The target was a DUF3368 domain-containing protein from Clostridia, possibly one domain of a longer chain. The site was a largely helical surface with exposed hydrophobic side chains flanked by charged ones.

Target sequence: MKVIADTSMLIALSHLRQLDLVKKLWSKVFIPEMVYEEVLQGGSGGTGVQEVENAVKAGWLIVHKVQSNREVAFLTTVLGPGEAEVLVLGNELNANLLLIDEKKARRIAIQAGFEVLGVLGVINLAVSKNLIDRKEVPTIVDTLKNKGFRLGEGLVERFLKSLEIQ

Starting binder, an 80-residue minibinder: SLVLELMRQMNDDQKLEFAVKLVLRRLRRNSGEETEERSVEAAIAIFTAIRQGKSRAELVEIILEEFKEEIEEEDEELAQ

Here is the predicted structure of the unmutated complex.
């Protein structure tokens, strides 16, 4: 099973000090070169840079070059460049799962036949596998909100309810 | 159309590259909410076709159909 992550996923998990969740869940995860560059160039004051570099050096985040540049260029008319490379790399590697939060990218991925998880989906899966205590989830959600991740209040409440958390 | 006549001389790879560049140029000029939704729907159609293993020629046909308005705009500019 091949899993590919977008920039915002890496940054979000790094803020949570939980980047290694993707290793625990899937053993290794691929990222296109553009995603790696976006993290290095300026996630929020350098957040995630050291963690992502360490993960790449350790071999469980794998930076992979996209070959289909015409397809990337076309998708970049609609998506950010990192997201475009995630979709194209997903096709090139026959990936089943893409880790994406951005609305347009998720829609294109789902309609093209990928499974998709956002950051809350990753957290939910981690709880179900006992990698995170469900009592930590409200703090995790607060941390994401405080770091500027837009989580709709209704979405957050339904998510917390689904985990039987107040 | 003038665009189709230009493409007649190209092989399938050249046609795909030409169509993609034309569409990218036209879309940069035509921003807006309706254009954005239309572009997402076209991206779904094209990317789905790519995943289904459609040939370069089939991808070109999908692009020409999905971006008919942009092709017509280019034809109008070429005619002037």
């Amino acid at each position: 099973m091949k899993v590919i992550a977008d920039t915002s996923m890496l940054i979000a998990l790094s803020h949570l000090r939980q980047l290694d969740l993707v290793k625990k869940l899937w053993s290794k995860v691929f990222i296109p070169e553009m995603v790696y560059e976006e993290v290095l160039q300026g996630g929020s004051g350098g957040t995630g840079v050291q963690e992502v570099e360490n993960a790449v050096k350790a071999g469980w985040l794998i930076v992979h070059k996209v070959q289909s540049n015409r397809e990337v260029a076309f998708l970049t008319t609609v998506l950010g460049p990192g997201e475009a490379e995630v979709l194209v790399l997903g096709n090139e590697l026959n990936a089943n799962l893409l880790l994406i939060d951005e609305k347009k990218a998720r829609r294109i991925a789902i309609q093209a036949g990928f499974e998709v998880l956002g950051v809350l989906g990753v957290i939910n899966l981690a709880v179900s596998k006992n990698l995170i205590d469900r009592k930590e989830v409200p703090t995790i959600v607060d941390t994401l909100k405080n770091k500027g991740f837009r989580l709709g209040e209704g979405l957050v409440e339904r998510f917390l309810k689904s985990l039987e958390i107040q | 159309s003038l665009v189709l006549e230009l493409m007649r001389q190209m092989n399938d790879d050249q046609k795909l590259e030409f169509a993609v560049k034309l569409v990218l140029r036209r879309l940069r000029r035509n921003s807006g909410e309706e254009t954005e939704e239309r572009s997402v729907e076209a991206a779904i159609a094209i990317f789905t076709a790519i995943r289904q293993g459609k040939s370069r020629a089939e991808l070109v046909e999908i692009i020409l159909e999905e971006f008919k308005e942009e092709i017509e705009e280019e034809d109008e500019e070429l005619a002037q």

The binder's second helix lay against target Ala73, Phe74 and Thr77. Its third helix ran from target Lys104 and Arg107 to a hydrophobic pocket, where binder Phe47 met target Leu75, Leu87, Val88, Asn91, Ala112 and Phe114.

All structures and changes in binding came from computer modelling, not from measurement. Each design was built on, and compared with, the best one so far, called the template.

L24N/I46V/D75A was predicted to leave binding about the same. Binder Leu24 had rested on target Ala73, Phe74 and Thr77, whereas the polar Asn24 reached only Thr77. Val46 kept its predecessor's contact with target Phe74, and binder position 75 stayed clear of the interface. A new salt bridge from binder Arg56 to target Glu71 may have offset the lost packing. The starting design remained the template.

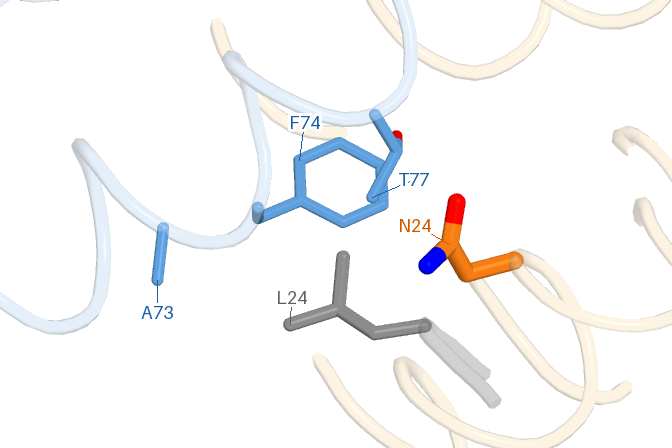
L24N beside target Ala73, Phe74 and Thr77, with the old side chain in gray, the new one in orange and target residues in blue. Each close-up shows one of several predicted models, with close polar atoms joined by dashes; some don't hold up in repeat predictions, and the text doesn't count them.

E41D/F67Y also made little difference to predicted binding. In the binder's third helix, Asp41 formed a salt bridge with target Arg107, which Glu41 had only grazed. In the fourth, Tyr67 lay against target Phe74 as Phe67 had. An exposed salt bridge competes with water, which may explain the lack of gain. Neither substitution was kept.

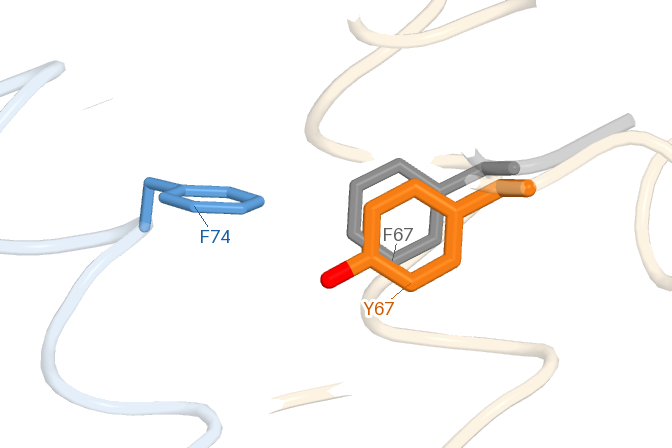
F67Y with target Phe74.

V23R/I44V was predicted to diminish binding. Binder Val23 had just brushed target Phe74, and the long Arg23 settled on Thr77 instead. Val44, a methyl group short of Ile44, still met target Ile108 and Gln111 but no longer Arg107, while binder Val40 lost Ile108. Thinner packing along the third helix was a plausible cause, though the added charge could also have contributed. The template was unchanged.

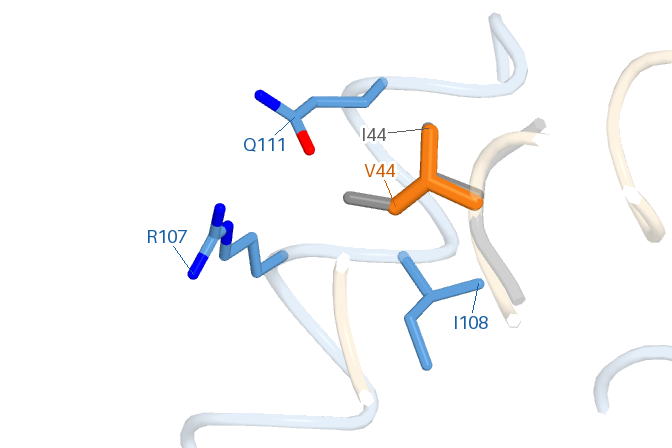
I44V with target Arg107, Ile108 and Gln111.

The model predicted that L24H/L27V/I46V would boost binding. Binder His24 gave up the leucine's contacts with target Ala73 and Phe74, lying on Thr76 and Thr77 and hydrogen bonding to Thr76. The smaller Val27 drew back from target Thr77, and Val46 stayed on Phe74. Binder Val20 also gained target Ala73, and binder Glu41 paired with target Arg107. A polar ring may have suited the two threonines, but its share could not be separated. All three substitutions entered the template.

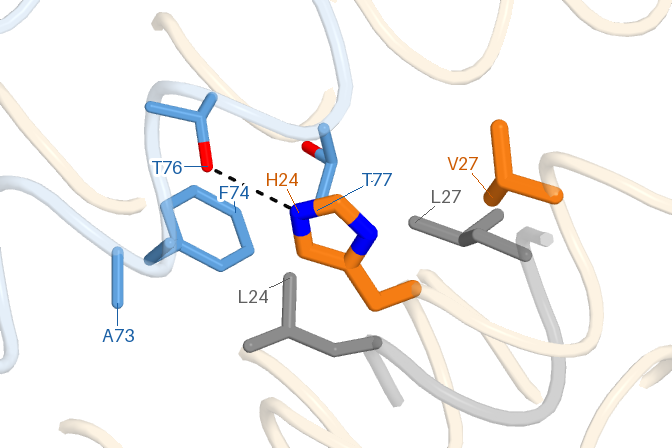
L24H and L27V with target Ala73, Phe74, Thr76 and Thr77.

On its own, E17D was predicted to boost binding further. Glu17, in the binder's second helix, already formed a salt bridge with target Arg70. Asp17 preserved it and also packed against the arginine, as did binder Asp13. The shorter acid may have allowed a closer fit at this end of the helix. It was carried forward.

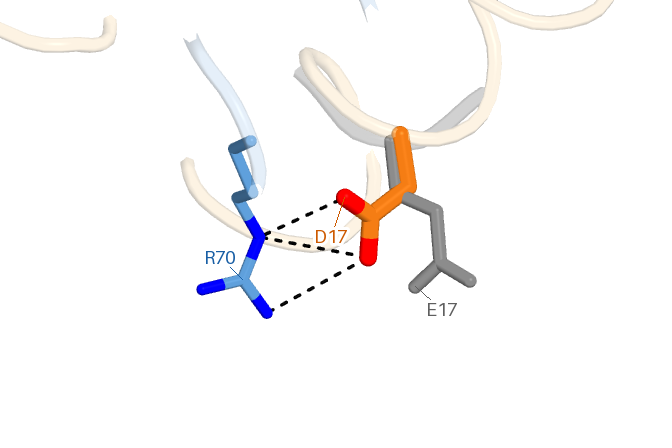
E17D with target Arg70.

With V20E/E36D, predicted binding was greatly diminished. Binder Val20 had covered target Ala73 and Phe74, but Glu20 left both and only skimmed Arg70. Asp36 lost the packing and salt bridge that Glu36 had made with target Lys104, and binder Asp13 and Asp17 stopped packing on target Arg70. A carboxylate facing a hydrophobic patch was a likely liability, although either substitution could have done harm. Both were dropped.

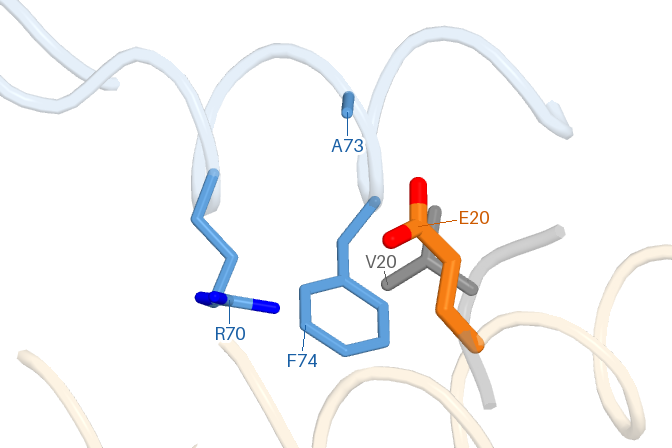
V20E with target Arg70, Ala73 and Phe74.

A42L left predicted binding essentially level. In the binder's third helix, Leu42 reached target Phe74, which the alanine had hardly touched. Binder Phe67 lost that same ring, however, and binder Val20 lost target Ala73. The added bulk seemed to exchange one contact for another, and it was not adopted.

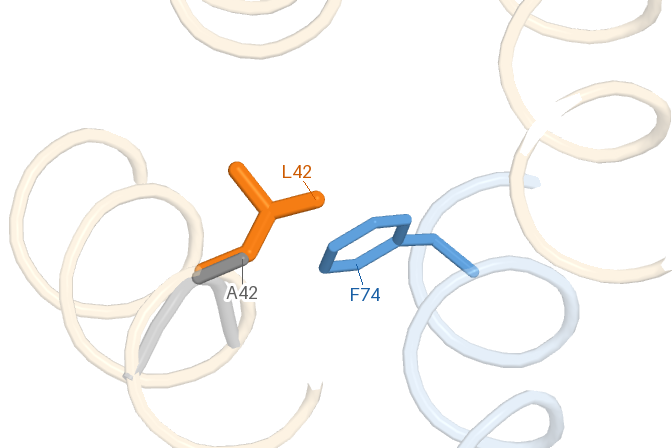
A42L with target Phe74.

D17E/H24L/I44E was predicted to bind about as well as the template. Restored Glu17 both packed and paired with target Arg70, so that fit was not unique to aspartate. Restored Leu24 made no lasting contact, giving up target Thr76 and Thr77. Glu44 stayed against target Ile108 and Gln111 and formed a salt bridge with Arg107, as binder Glu41 lost its own. Binder Leu16 and Ala19 gained target Phe74, so gains and losses may have cancelled. The template stood.

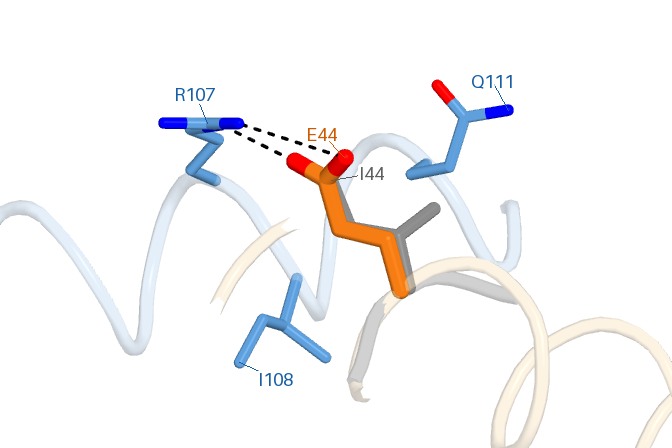
I44E with target Arg107, Ile108 and Gln111.

No appreciable change in binding was predicted for E37Q. The neutral amide removed the salt bridge between binder Glu37 and target Arg107 and made no steady contact in its place. That pair appeared dispensable, perhaps because binder Glu41 also served the arginine. Glu37 was retained.

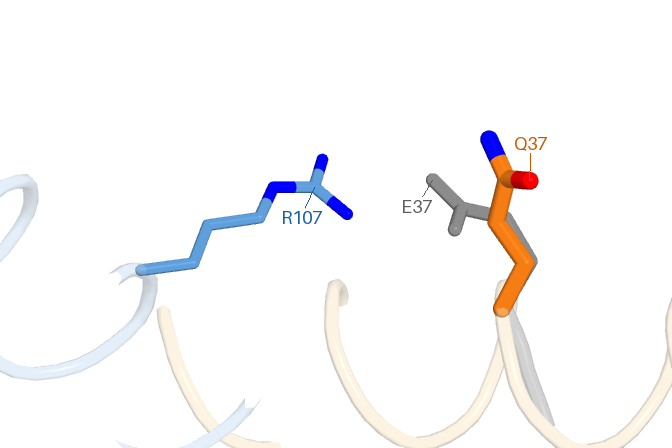
E37Q with target Arg107.

L16A/R51F was predicted to diminish binding severely. Binder Leu16 had leaned on target Arg70. Binder Arg51 had lain across target Asn91, Ala112 and Phe114, hydrogen bonding to Asn91 and the backbone of Ala112. Phenylalanine cannot donate those bonds, and alanine lacks leucine's reach. The model found no reliable placement for this binder, so new contacts could not be read, and the design was set aside.

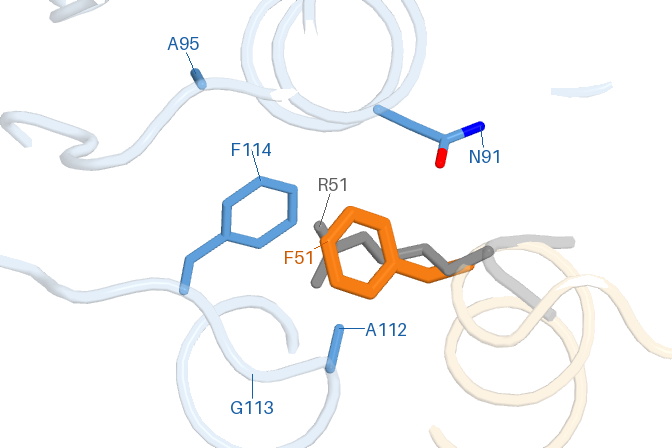
R51F with target Asn91, Ala95, Ala112, Gly113 and Phe114.

A boost in binding was predicted for V20I/R56K. Binder Ile20 held target Ala73 and Phe74 and extended to Arg70. Lys56, in the binder's fourth helix, lost the arginine's salt bridge with target Glu71 and still sat near the like-charged Arg70. Elsewhere, binder Asp13 paired with target Arg70 and binder Arg28 hydrogen bonded to the backbone of target Thr76. Fuller hydrophobic cover at position 20 was a reasonable explanation, though it was not tested alone. This design became the template.

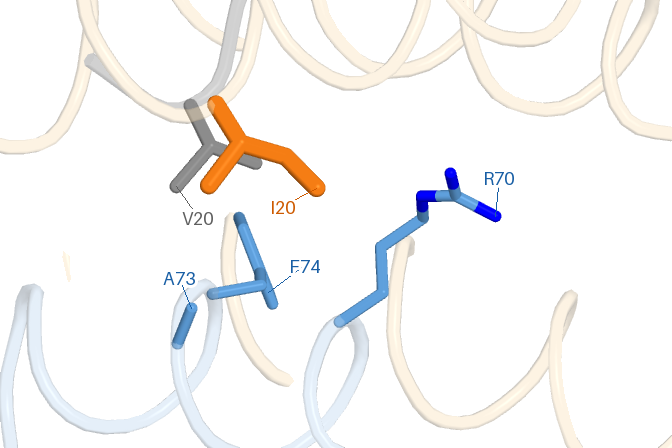
V20I with target Arg70, Ala73 and Phe74.

D12L/I63L was likewise predicted to boost binding. Neither binder position, in the second and fourth helices respectively, touched the target consistently before or after, so their own contacts did not explain the result. Binder Leu16 gained target Glu71 and Phe74, while binder His24 lost target Thr76. Leucine favors helices, and the effect may have come indirectly through the binder's fold. Both substitutions were kept.

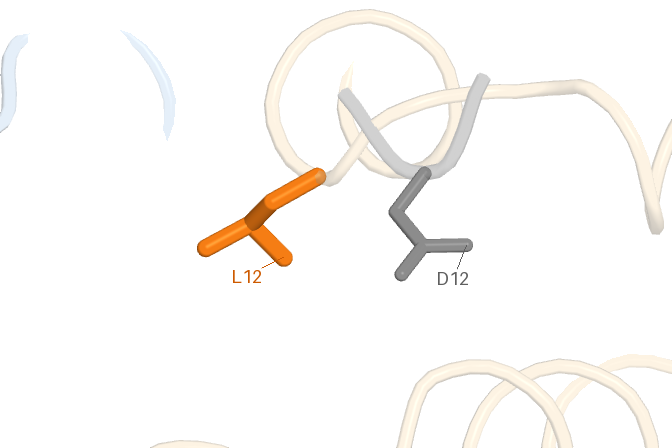
D12L, with the old binder laid onto the new pose and no target residue close enough to be drawn.

Predicted binding held roughly steady with E41L. Binder Glu41 had formed a salt bridge with target Arg107, which Leu41 scarcely reached, and binder Thr48 slipped off target Ala112. As at binder position 37, one acid facing this arginine seemed expendable. The template kept Glu41.

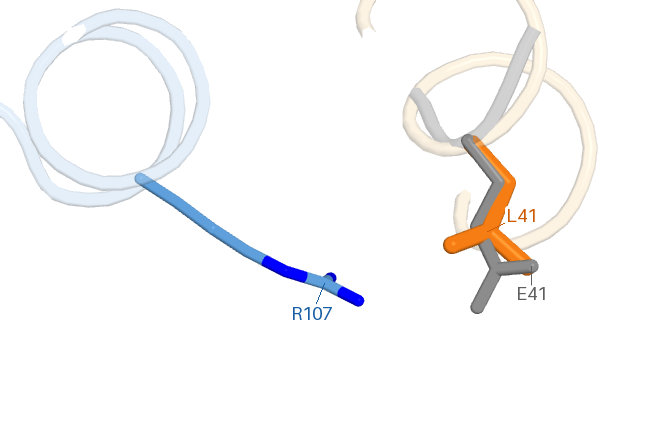
E41L with target Arg107.

D13A/E37V was predicted neither to boost nor to diminish binding appreciably. Binder Ala13 rested on target Arg70 as Asp13 had, suggesting that this contact did not need a charge. Val37 gave up the salt bridge to target Arg107, and binder Val40 lost its packing there. The result agreed with E37Q, and neither substitution was taken up.

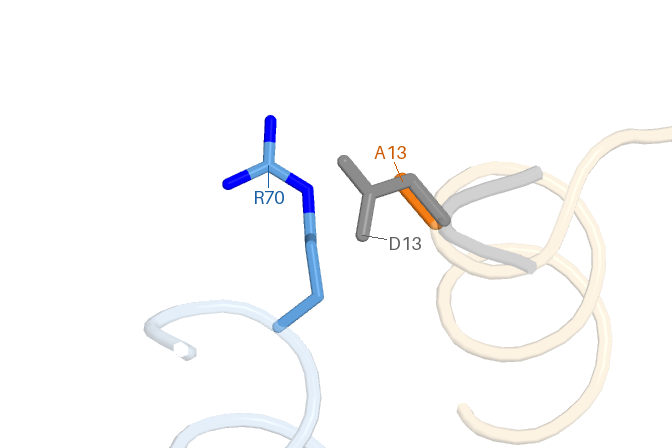
D13A with target Arg70.

For L16Q/F47V, the prediction was sharply diminished binding. Binder Gln16 stayed on target Arg70 and hydrogen bonded to Glu71, but lost the leucine's contact with Phe74. Binder Val47 kept target Leu75, Ile108 and Ala112 and made a backbone hydrogen bond to Asn91, yet fell short of Leu87, Val88 and Phe114, which Phe47 had reached. The new polar bonds apparently could not repay the hydrophobic packing lost at the two positions. The design was discarded.

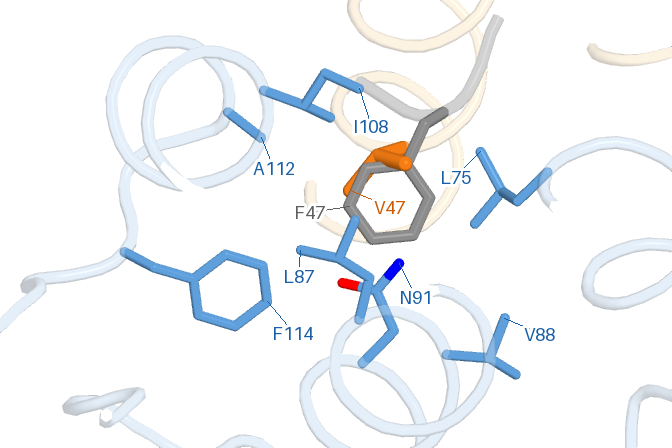
F47V with target Leu75, Leu87, Val88, Asn91, Ile108, Ala112 and Phe114.

L16N/V40E/I44N was also predicted to diminish binding greatly. Binder Asn16 left target Arg70, Glu71 and Phe74, only brushing Ala73 and Thr77. Glu40 gained a salt bridge with target Arg107 but lost the valine's contact with Val78. Asn44 traded packing on target Arg107, Ile108 and Gln111 for a hydrogen bond to Gln111. The binder shifted, and its Asp13 and Asp17 came away from target Arg70. Making three hydrophobic positions polar at once probably unseated it, and the template was left as it was.

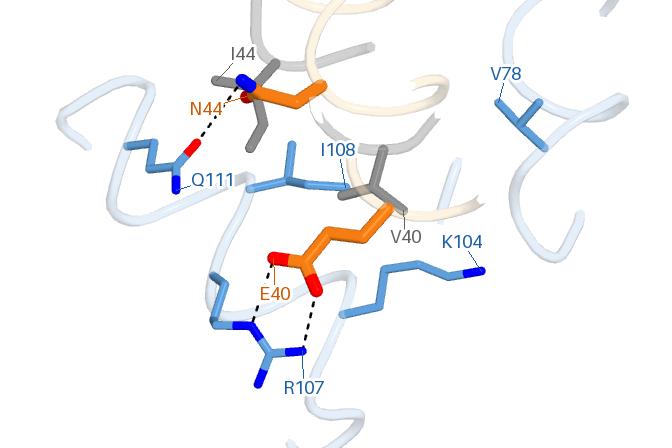
V40E and I44N with target Val78, Lys104, Arg107, Ile108 and Gln111.

A19K/F47M came out with heavily diminished predicted binding. Binder Ala19 had sat against target Phe74, whereas Lys19 found no stable partner, and binder Leu16 lost target Glu71 and Phe74. Met47 retained target Leu75, Leu87 and Ile108 but not Val88, Asn91, Ala112 or Phe114. Like valine, methionine seemed a poor replacement for the broad ring, though the lysine may have shared the blame. Neither was kept.

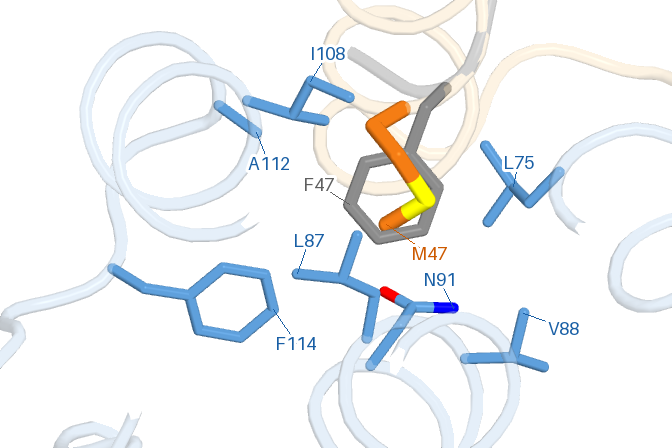
F47M with target Leu75, Leu87, Val88, Asn91, Ile108, Ala112 and Phe114.

The best design overall was the template reached with D12L/I63L, carrying D12L/E17D/V20I/L24H/L27V/I46V/R56K/I63L relative to the start. It was predicted to bind far better than the starting design, with a confidently modelled interface.

Final sequence: SLVLELMRQMNLDQKLDFAIKLVHRRVRRNSGEETEERSVEAAIAVFTAIRQGKSKAELVEILLEEFKEEIEEEDEELAQ

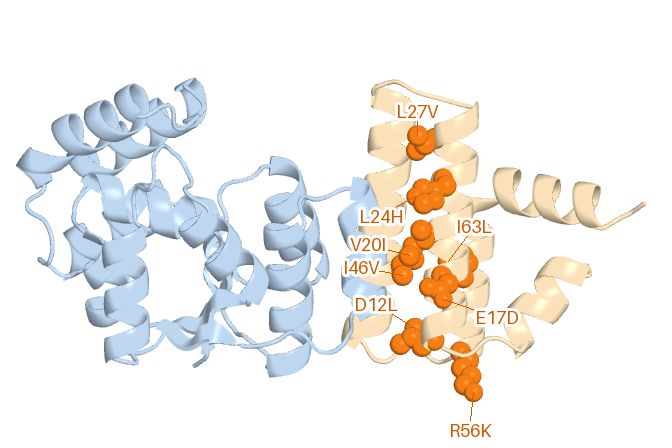
The final complex, with the target in pale blue, the binder in pale orange and side chains that differ from the start as orange spheres.

The predictions favored a binder that covered two hydrophobic regions of this target. One was the pocket around target Leu75, Leu87, Val88, Ile108, Ala112 and Phe114. It was best served by an aromatic ring at binder position 47, with Arg51 hydrogen bonding at its rim and Val40 and Ile44 packing alongside, toward target Val78, Arg107 and Gln111. The other was target Phe74 and its neighbors, covered by binder Leu16, Ala19, Ile20 and Val46. Binder Asp17 supplied a nearby salt bridge to target Arg70.

The predictions argued against small or polar residues at binder position 16, charges at 19, 20 or 40, and replacing Phe47 or Arg51, although each of these was tried only alongside other substitutions. Binder position 44 accepted glutamate in one combination, while designs with the shorter valine or asparagine fared worse. The acids at binder positions 37 and 41 could each be spared, and extra bulk at 42 brought no predicted gain. Above all, the predictions favored keeping hydrophobic packing intact rather than trading it for new salt bridges or hydrogen bonds.